The target is [ribosomal protein bS18]-alanine N-acetyltransferase.

Target sequence: MRIAPARVKDVAGVVLLEREIVEAPHWAEAEYVAIVDAVEGSLRRCLLVAWQDEAMMGFAVGKVIGAEAELESVAVRSSARRGGVGLALCAAVVDWAWAQGAEGMDLEVRASSAGAIGLYRRLGFQDAGRRRGYYSDPQEDAVLMRLEQG

Starting minibinder: NPLLNKLRELLFRIKILIHKFYRKLDDNEEMEKLANEGKELEEQYQKLEKKVEEYGGESPEIYKELMEEGEEIKKKLEDVLKRSKEFLKKIE

In silico complex, binder last:
């Protein structure tokens, strides 16, 4: 398995994969294109893709401004879960963010997502707050988590 | 689109302040007034985020209005964070 930045030609595959994943953001294709084609500015984003040979196993999105980063999304093909793909993608986004000069990374996650929370804790993310009723369909709290560079 | 990119940048700067806000209030529910102010500002942020999604990146006049709204939310969140920090110093 290898992780690499998405190219414009990979975006269609990302869209197809993320439409199959309930917890994915389900963004318009143009949003993913904007990440890949991003011009310079204070806000930087990455779209990383995990490959097994030529098969796309998952993707992750991160963003950085100054010393602060966010893990926006992680999506892994259901047949590829529990194989370390999600952990590898998140670790790669963290490494990318540190290389951009970020000193900390935030994320939000559904309070019921025990598997995702466990994965983030393995990377060193710690609970950093709670937003009551943040998610819809169903309505649910978000757990806020933060990783400090250190 | 450069106007849309600047709006996205402002939105992320606001979201960073919201994250800092929740970290400060996690251990102190007795700061009810400041918690209510921060929650109201988060609601304004979410409404602004939807307006930016609908904006399309073309009208300079709409861009200016959205930027002004965002800068106001940002300033108010900075003030809430400053007052929260001063309050926490008093109870330490």
């Amino acid at each position: 398995m290898r992780i690499a930045p998405a190219r414009v030609k990979d975006v269609a595959g990302v869209v197809l994969l993320e439409r199959e994943i309930v917890e994915a953001p389900h963004w318009a294709e143009a949003e993913y294109v904007a990440i890949v084609d991003a011009v310079e500015g204070s806000l930087r984003r990455c779209l990383l893709v995990a490959w097994q040979d030529e098969a796309m196993m998952g993707f992750a999105v991160g963003k950085v401004i100054g010393a602060e980063a966010e893990l926006e999304s992680v999506a892994v093909r259901s047949s590829a879960r529990r194989g370390g793909v999600g952990l590898a993608l998140c670790a790669a986004v963290v490494d990318w963010a540190w290389a951009q000069g970020a000193e900390g990374m935030d994320l939000e996650v559904r309070a019921s997502s025990a598997g995702a929370i466990g994965l983030y804790r393995r990377l060193g993310f710690q609970d950093a707050g709670r937003r009551r009723g943040y998610y819809s369909d169903p309505q649910e709290d978000a757990v806020l988590m933060r990783l400090e560079q250190g | 689109n450069p106007l849309l990119n600047k709006l996205r940048e402002l939105l992320f700067r606001i979201k960073i302040l919201i994250h800092k806000f929740y970290r400060k209030l996690d251990d102190n529910e007795e700061m009810e007034k400041l918690a209510n102010e921060g929650k109201e500002l988060e609601e304004q942020y979410q409404k602004l985020e939807k307006k930016v999604e609908e904006y399309g990146g073309e009208s300079p006049e709409i861009y200016k209005e959205l930027m002004e709204e965002g800068e106001e939310i940002k300033k108010k969140l900075e003030d809430v964070l400053k007052r929260s920090k001063e309050f926490l110093k008093k109870i330490e």

All structures here are predictions, and every change in binding is computed from them rather than measured.

## Step 1: Positions 8, 9 and 23

Arg8Tyr, Glu9Tyr and Arg23Val, all in the binder's first helix, together give a large predicted loss. In the starting design, Arg8 forms a salt bridge with target Glu31, Glu9 lies against target Ile65, and Arg23 pairs with target Asp106 while resting on target Ala128 and Arg146. The variant cannot be placed on the target with confidence, so its contacts are unknown. Removing the charge pairs is a plausible cause, but no single replacement can be blamed. The starting design remains the current lead.

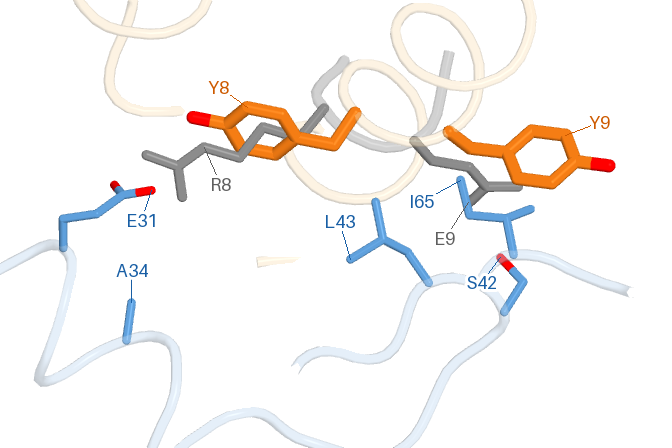
Glu9Tyr and Arg8Tyr near target Glu31, Leu43 and Ile65, with old side chains in gray, new ones in orange and target residues in blue. In every panel, a dashed line is a polar contact in that particular model; the text goes by what most predictions agree on, which may be fewer bonds.

## Step 2: Position 35

Ala35Gly, in the binder's second helix, is predicted to be harmless. Neither residue keeps a lasting contact with the target. Glycine usually costs a helix some stability, but no penalty shows here, and with no gain either, the replacement is not kept.

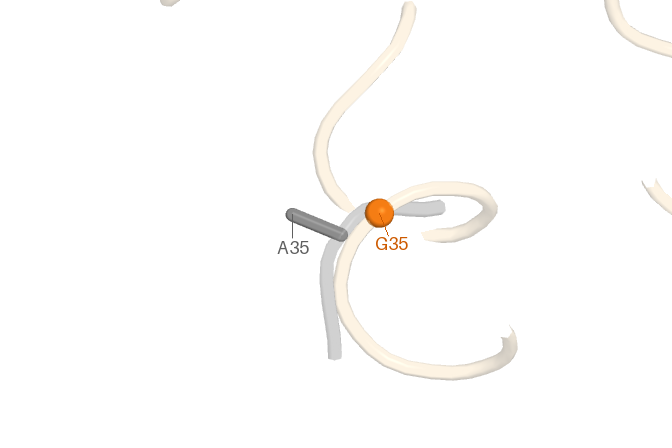
Ala35Gly, with no target residue near enough to draw.

## Step 3: Position 29

With Glu29Asp, predicted affinity stays about level. This second-helix side chain keeps its negative charge and becomes a methylene shorter, without engaging the target consistently at either length. The current lead is unchanged.

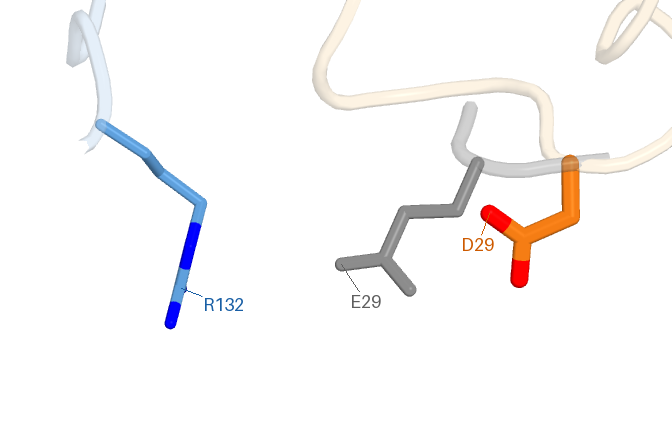
Glu29Asp and target Arg132.

## Step 4: Positions 8, 29 and 42

Combining Arg8Leu, Glu29Tyr and Glu42Leu is expected to hurt badly. Leucines cannot reproduce the salt bridges from binder Arg8 to target Glu31 and from binder Glu42 to target Arg131, while binder Glu29 has no stable contact to lose. No reliable binding mode emerges, and the set is dropped. Both this step and step 1 remove Arg8, which suggests that it matters, though other replacements accompany it each time.

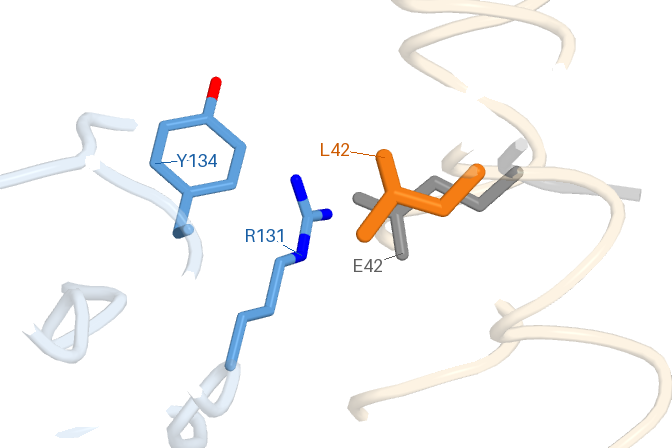
Glu42Leu beside target Arg131 and Tyr134.

## Step 5: Position 22

Tyr22Phe makes little predicted difference. From the binder's first helix, the tyrosine lies across target Arg130, Arg131 and Leu144, whereas phenylalanine keeps only the contact with Arg131. The hydroxyl and the wider footprint therefore seem dispensable in this design. The current lead keeps its tyrosine.

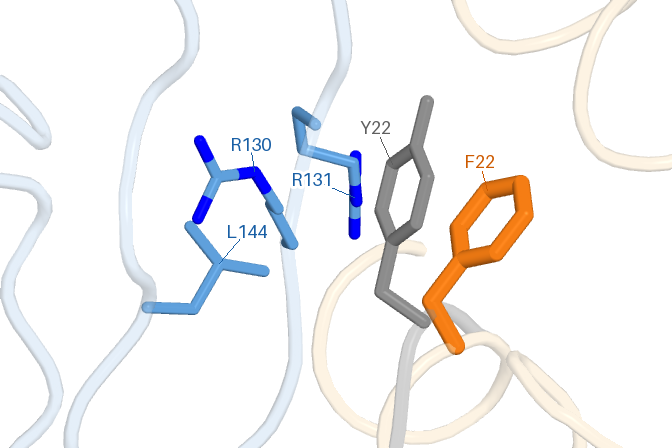
Tyr22Phe with target Arg130, Arg131 and Leu144.

## Step 6: Positions 18, 42 and 54

When Ile18Val, Glu42Lys and Glu54Lys are made together, predicted affinity decreases. Binder Ile18 only grazes target Arg131, and binder Glu54 has no regular partner. The lysine at 42 puts a positive charge where a glutamate paired with that same arginine, so repulsion is a reasonable guess. The modelled complex is too uncertain to confirm it, however, and the effects cannot be separated. None of the replacements is carried forward.

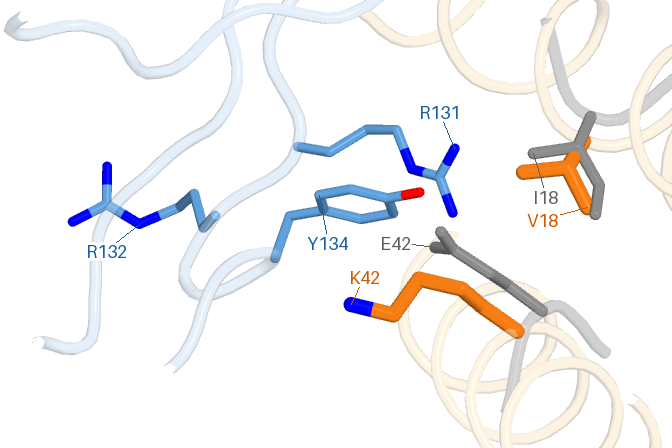
Glu42Lys and Ile18Val near target Arg131, Arg132 and Tyr134.

## Step 7: Position 32

Glu32Asp brings a large predicted gain. Neither acid holds a contact with the target from this site in the second helix, and the differences appear elsewhere as the modelled pose shifts. The backbone of binder Ala35 now hydrogen-bonds to target Arg131, and binder Lys39 lies against target Tyr134 and hydrogen-bonds to its backbone. In exchange, binder Glu9 eases away from target Ile65, and binder Glu42 gives up its salt bridge to target Arg131.

The new seating of the second helix probably accounts for the gain, although the contacts do not explain why a shorter acid produces it. This variant becomes the current lead.

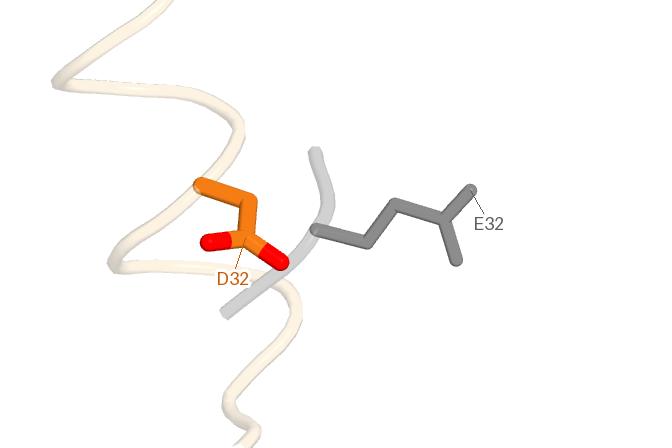
Glu32Asp, with the old binder laid onto the new pose and no target residue close enough to draw.

## Step 8: Position 18

Ile18Val alone is predicted to be neutral. Both branched side chains just brush target Arg131 from the first helix, so trimming a methyl group changes little at the interface. The current lead stays as it is.

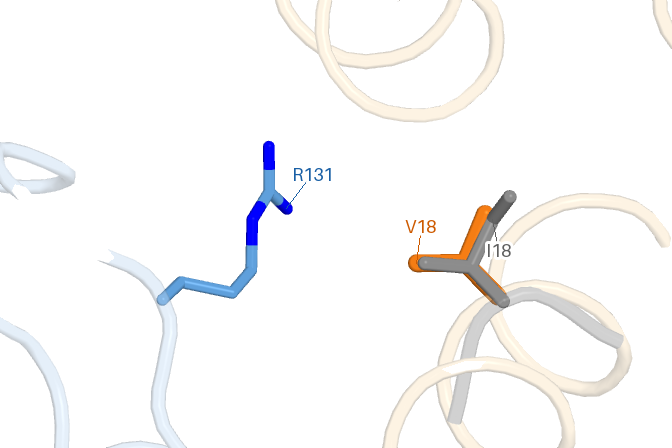
Ile18Val next to target Arg131.

## Step 9: Position 13

Arg13Trp, in the first helix, is predicted to be very harmful. Tryptophan rests on target Ile65 as the arginine does, so the local contact does not explain the loss. Further away, binder Ala35 and Lys39 lose their hold on target Arg131 and Tyr134, while binder Glu9 returns to target Ile65 and binder Glu42 to target Arg131. This reverses the exchange seen in step 7, suggesting that the bulky indole tips the binder back toward its earlier seating. Arg13 stays.

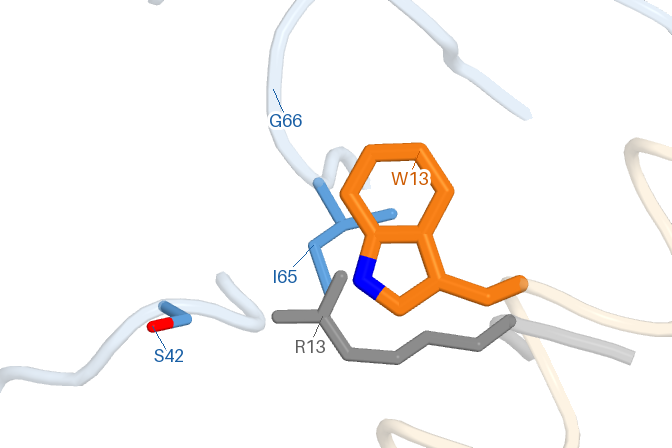
Arg13Trp beside target Ser42, Ile65 and Gly66.

## Step 10: Positions 15, 22 and 53

Lys15Tyr, Tyr22Trp and Glu53Val add up to a predicted loss. At binder position 15, tyrosine trades salt bridges with target Glu70 and Glu108 for packing against that acidic patch and a hydrogen bond to Glu108. Tryptophan at 22 keeps target Arg131 and Leu144 but loses Arg130. Binder Glu53 rests on target Ala28 and hydrogen-bonds to the backbone of target Glu29 and Ala30, whereas valine has no polar side-chain atoms and scarcely reaches Ala30.

Elsewhere, binder Asp32 gains a salt bridge to target Arg131, but binder His19 and Ala35 lose hydrogen bonds to target Asp106 and Arg131, respectively, and binder Arg23 leaves target Ala128. The changes are too widespread to assign to one replacement, and the set is discarded.

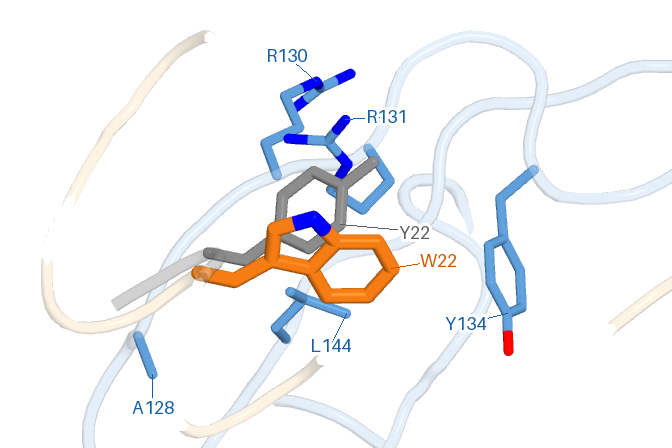
Tyr22Trp among target Ala128, Arg130, Arg131, Tyr134 and Leu144.

## Step 11: Position 49

Glu49Arg is expected neither to help nor to hurt. This second-helix glutamate hydrogen-bonds to the backbone of target Glu31, at the price of sitting near another negative charge. Arginine makes a salt bridge instead, but the backbone bond goes, as does the one from binder Glu53 to target Ala30. Better charge matching appears to be offset by lost hydrogen bonding, and the current lead is unchanged.

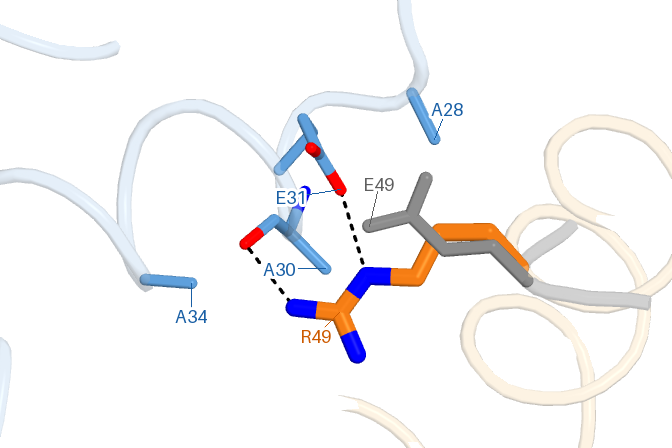
Glu49Arg with target Ala28, Ala30, Glu31 and Ala34.

## Step 12: Positions 9, 15 and 49

With Glu9Gln, Lys15Pro and Glu49Ala, predicted affinity decreases sharply. Binder Glu9 only skims the target in the current lead, but Lys15 pairs with target Glu70 and Glu108, and Glu49 bonds to the backbone of target Glu31. The variant has no trustworthy pose and is set aside. Proline lacks the amide hydrogen that a helix needs and may distort the first helix, although this step does not isolate its effect.

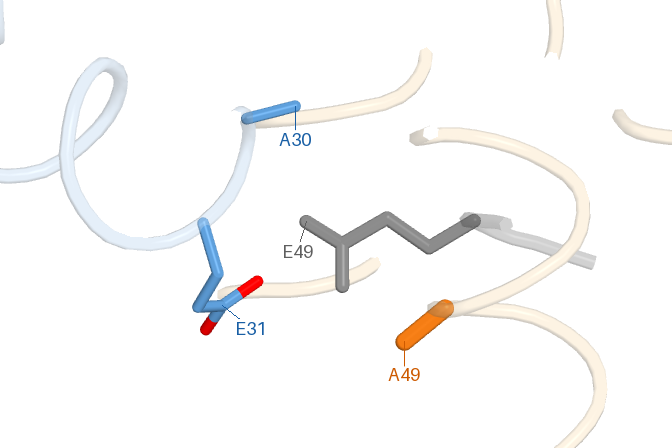
Glu49Ala near target Ala30 and Glu31, with the variant laid onto the earlier design's pose.

## Step 13: Position 3

Leu3Ile leaves predicted binding about where it is. It swaps hydrophobic isomers near the start of the binder's first helix, where neither has a persistent target contact, and it is not retained.

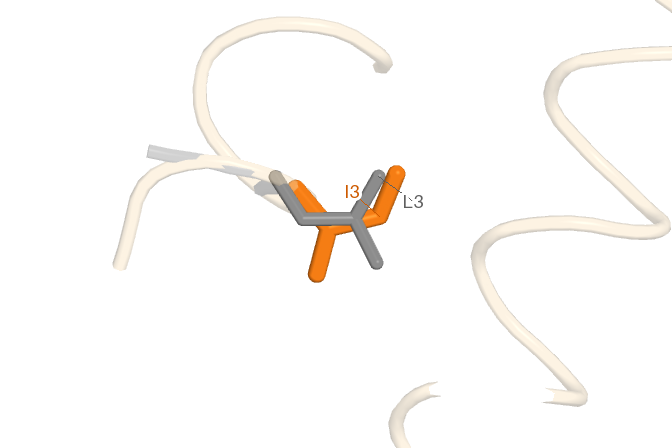
Leu3Ile, with no target residue within drawing distance.

## Step 14: Position 15

Lys15Leu is predicted to be harmless. The salt bridges to target Glu70 and Glu108 disappear, and leucine makes only glancing contact with those acids and with target Lys63 and Arg131. Perhaps the bridges earn little more than it costs to strip water from their charges. This also argues that losing the lysine's charge is not enough to explain steps 10 and 12. The current lead keeps Lys15.

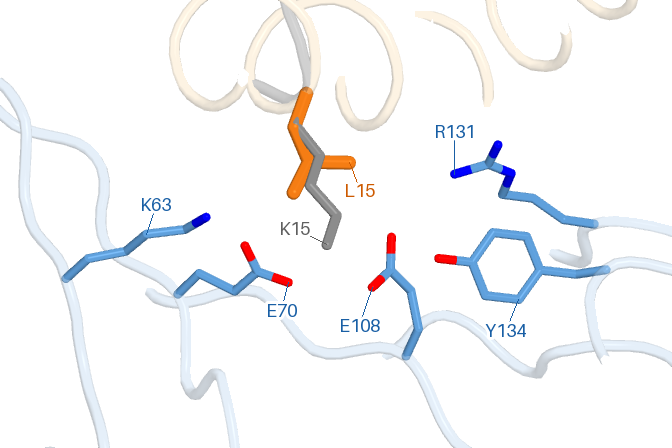
Lys15Leu amid target Lys63, Glu70, Glu108, Arg131 and Tyr134.

## Step 15: Positions 18, 35 and 50

Ile18Val, Ala35Gly and Lys50Phe together are predicted to be helpful. Binder Val18 still only grazes target Arg131, and Gly35 preserves the backbone hydrogen bond to it. At position 50 in the second helix, a lysine that hardly reaches target His26 and Ala28 gives way to a ring seated against target Trp27 and Ala28.

Aromatic packing on this nonpolar patch is an attractive explanation, since the other two replacements were neutral alone. Still, Lys50Phe is not tested by itself, and Ala35Gly was tested before the pose shifted, so the gain belongs to the set. All three join Asp32 in the current lead.

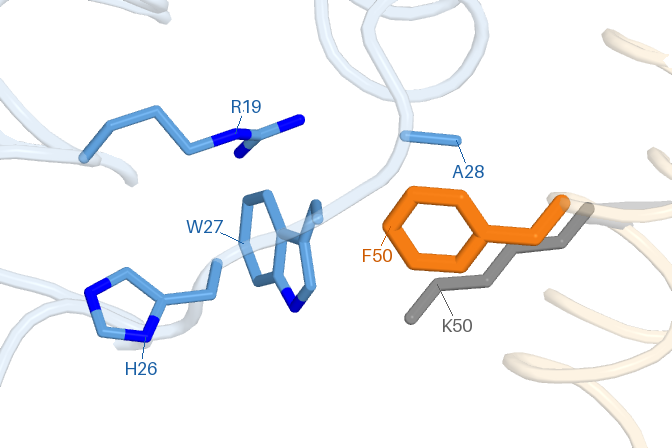
Lys50Phe beside target Arg19, His26, Trp27 and Ala28.

## Step 16: Positions 9, 16 and 53

Glu9Leu, Ile16Asp and Glu53Ala produce a large predicted loss. Binder Leu9 picks up a contact with target Leu43. Position 16 still lies against target Glu68, but now presses a negative charge against another, and alanine at 53 gives up the packing and backbone hydrogen bonds along target Ala28 to Ala30. Repulsion and the lost anchoring could both contribute, and the set is not kept.

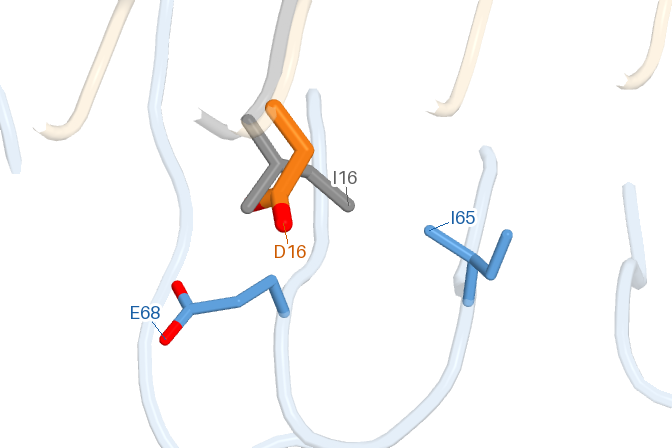
Ile16Asp with target Ile65 and Glu68.

## Step 17: Position 46

Gln46Phe brings no appreciable predicted change. The second-helix glutamine only brushes target Trp27, while phenylalanine settles against it. Binder Phe50 already touches that tryptophan, so another ring may have little to add. The current lead keeps Gln46.

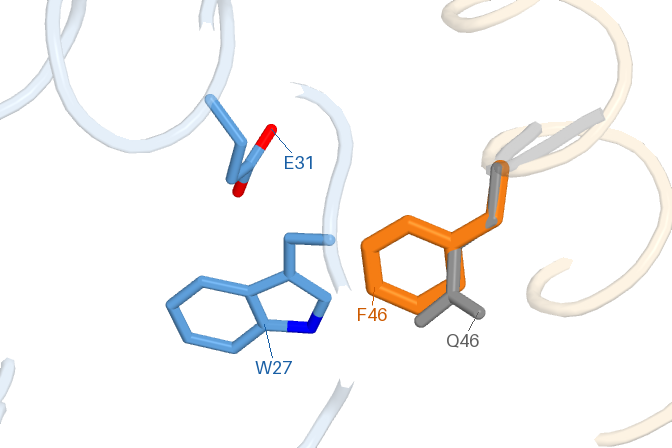
Gln46Phe near target Trp27 and Glu31.

## Step 18: Position 12

Phe12Lys is expected to hurt severely. From the first helix, the phenylalanine nestles among target Leu43, Lys63, Val64, Ile65, Ala69 and Glu70, a largely strand-built surface. With lysine there, no dependable complex is predicted. A flexible, charged chain is presumably a poor substitute for a ring covering so much nonpolar surface, and because it is the only change, the result marks Phe12 as a likely anchor.

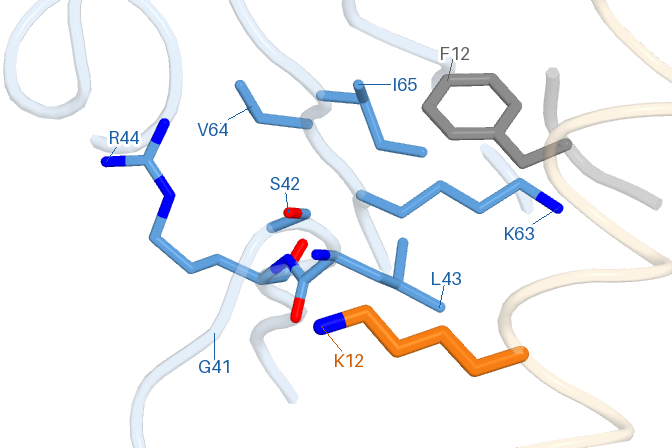
Phe12Lys near target Leu43, Lys63, Val64 and Ile65, with the variant laid onto the earlier design's pose.

## The final design and what the target wants

The best design is the one from step 15, which carries Ile18Val, Glu32Asp, Ala35Gly and Lys50Phe and shows a large predicted gain over the start.

Final minibinder: NPLLNKLRELLFRIKILVHKFYRKLDDNEEMDKLGNEGKELEEQYQKLEFKVEEYGGESPEIYKELMEEGEEIKKKLEDVLKRSKEFLKKIE

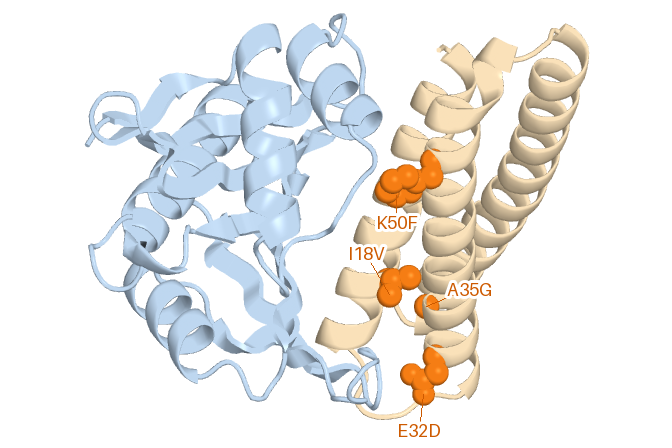
The whole final complex, with the target in pale blue, the binder in pale orange and side chains that differ from the start as orange spheres.

On the binder's first helix, the predictions favor a hydrophobic ring at 12, set against the surface around target Leu43 and Ile65. Polar residues meet the target's acids: Arg8 pairs with target Glu31, His19 bonds to target Asp106 and Glu108, and Arg23 pairs with target Asp106. These look worth keeping, as does an uncharged side chain at 16, though none is tested alone. Position 15 accepts lysine or leucine, and position 22 accepts tyrosine or, in the starting design, phenylalanine.

On the second helix, the predictions favor Asp32 and the seating that comes with it, where the backbone at 35 meets target Arg131 and Lys39 meets target Tyr134. Further along, the favored design places an aromatic ring at 50 against target Trp27, bonds Tyr45 to target Glu31, and uses glutamates at 49 and 53 to hold the target backbone from Glu29 to Glu31. Arginine serves about as well at 49.

The clearest things to avoid in the binder are lysine at 12 and tryptophan at 13. On the weaker evidence of combined replacements, the predictions also disfavor removing Arg8, putting proline within the first helix, placing an acid at 16 beside target Glu68, and exchanging Glu53 for a small nonpolar residue.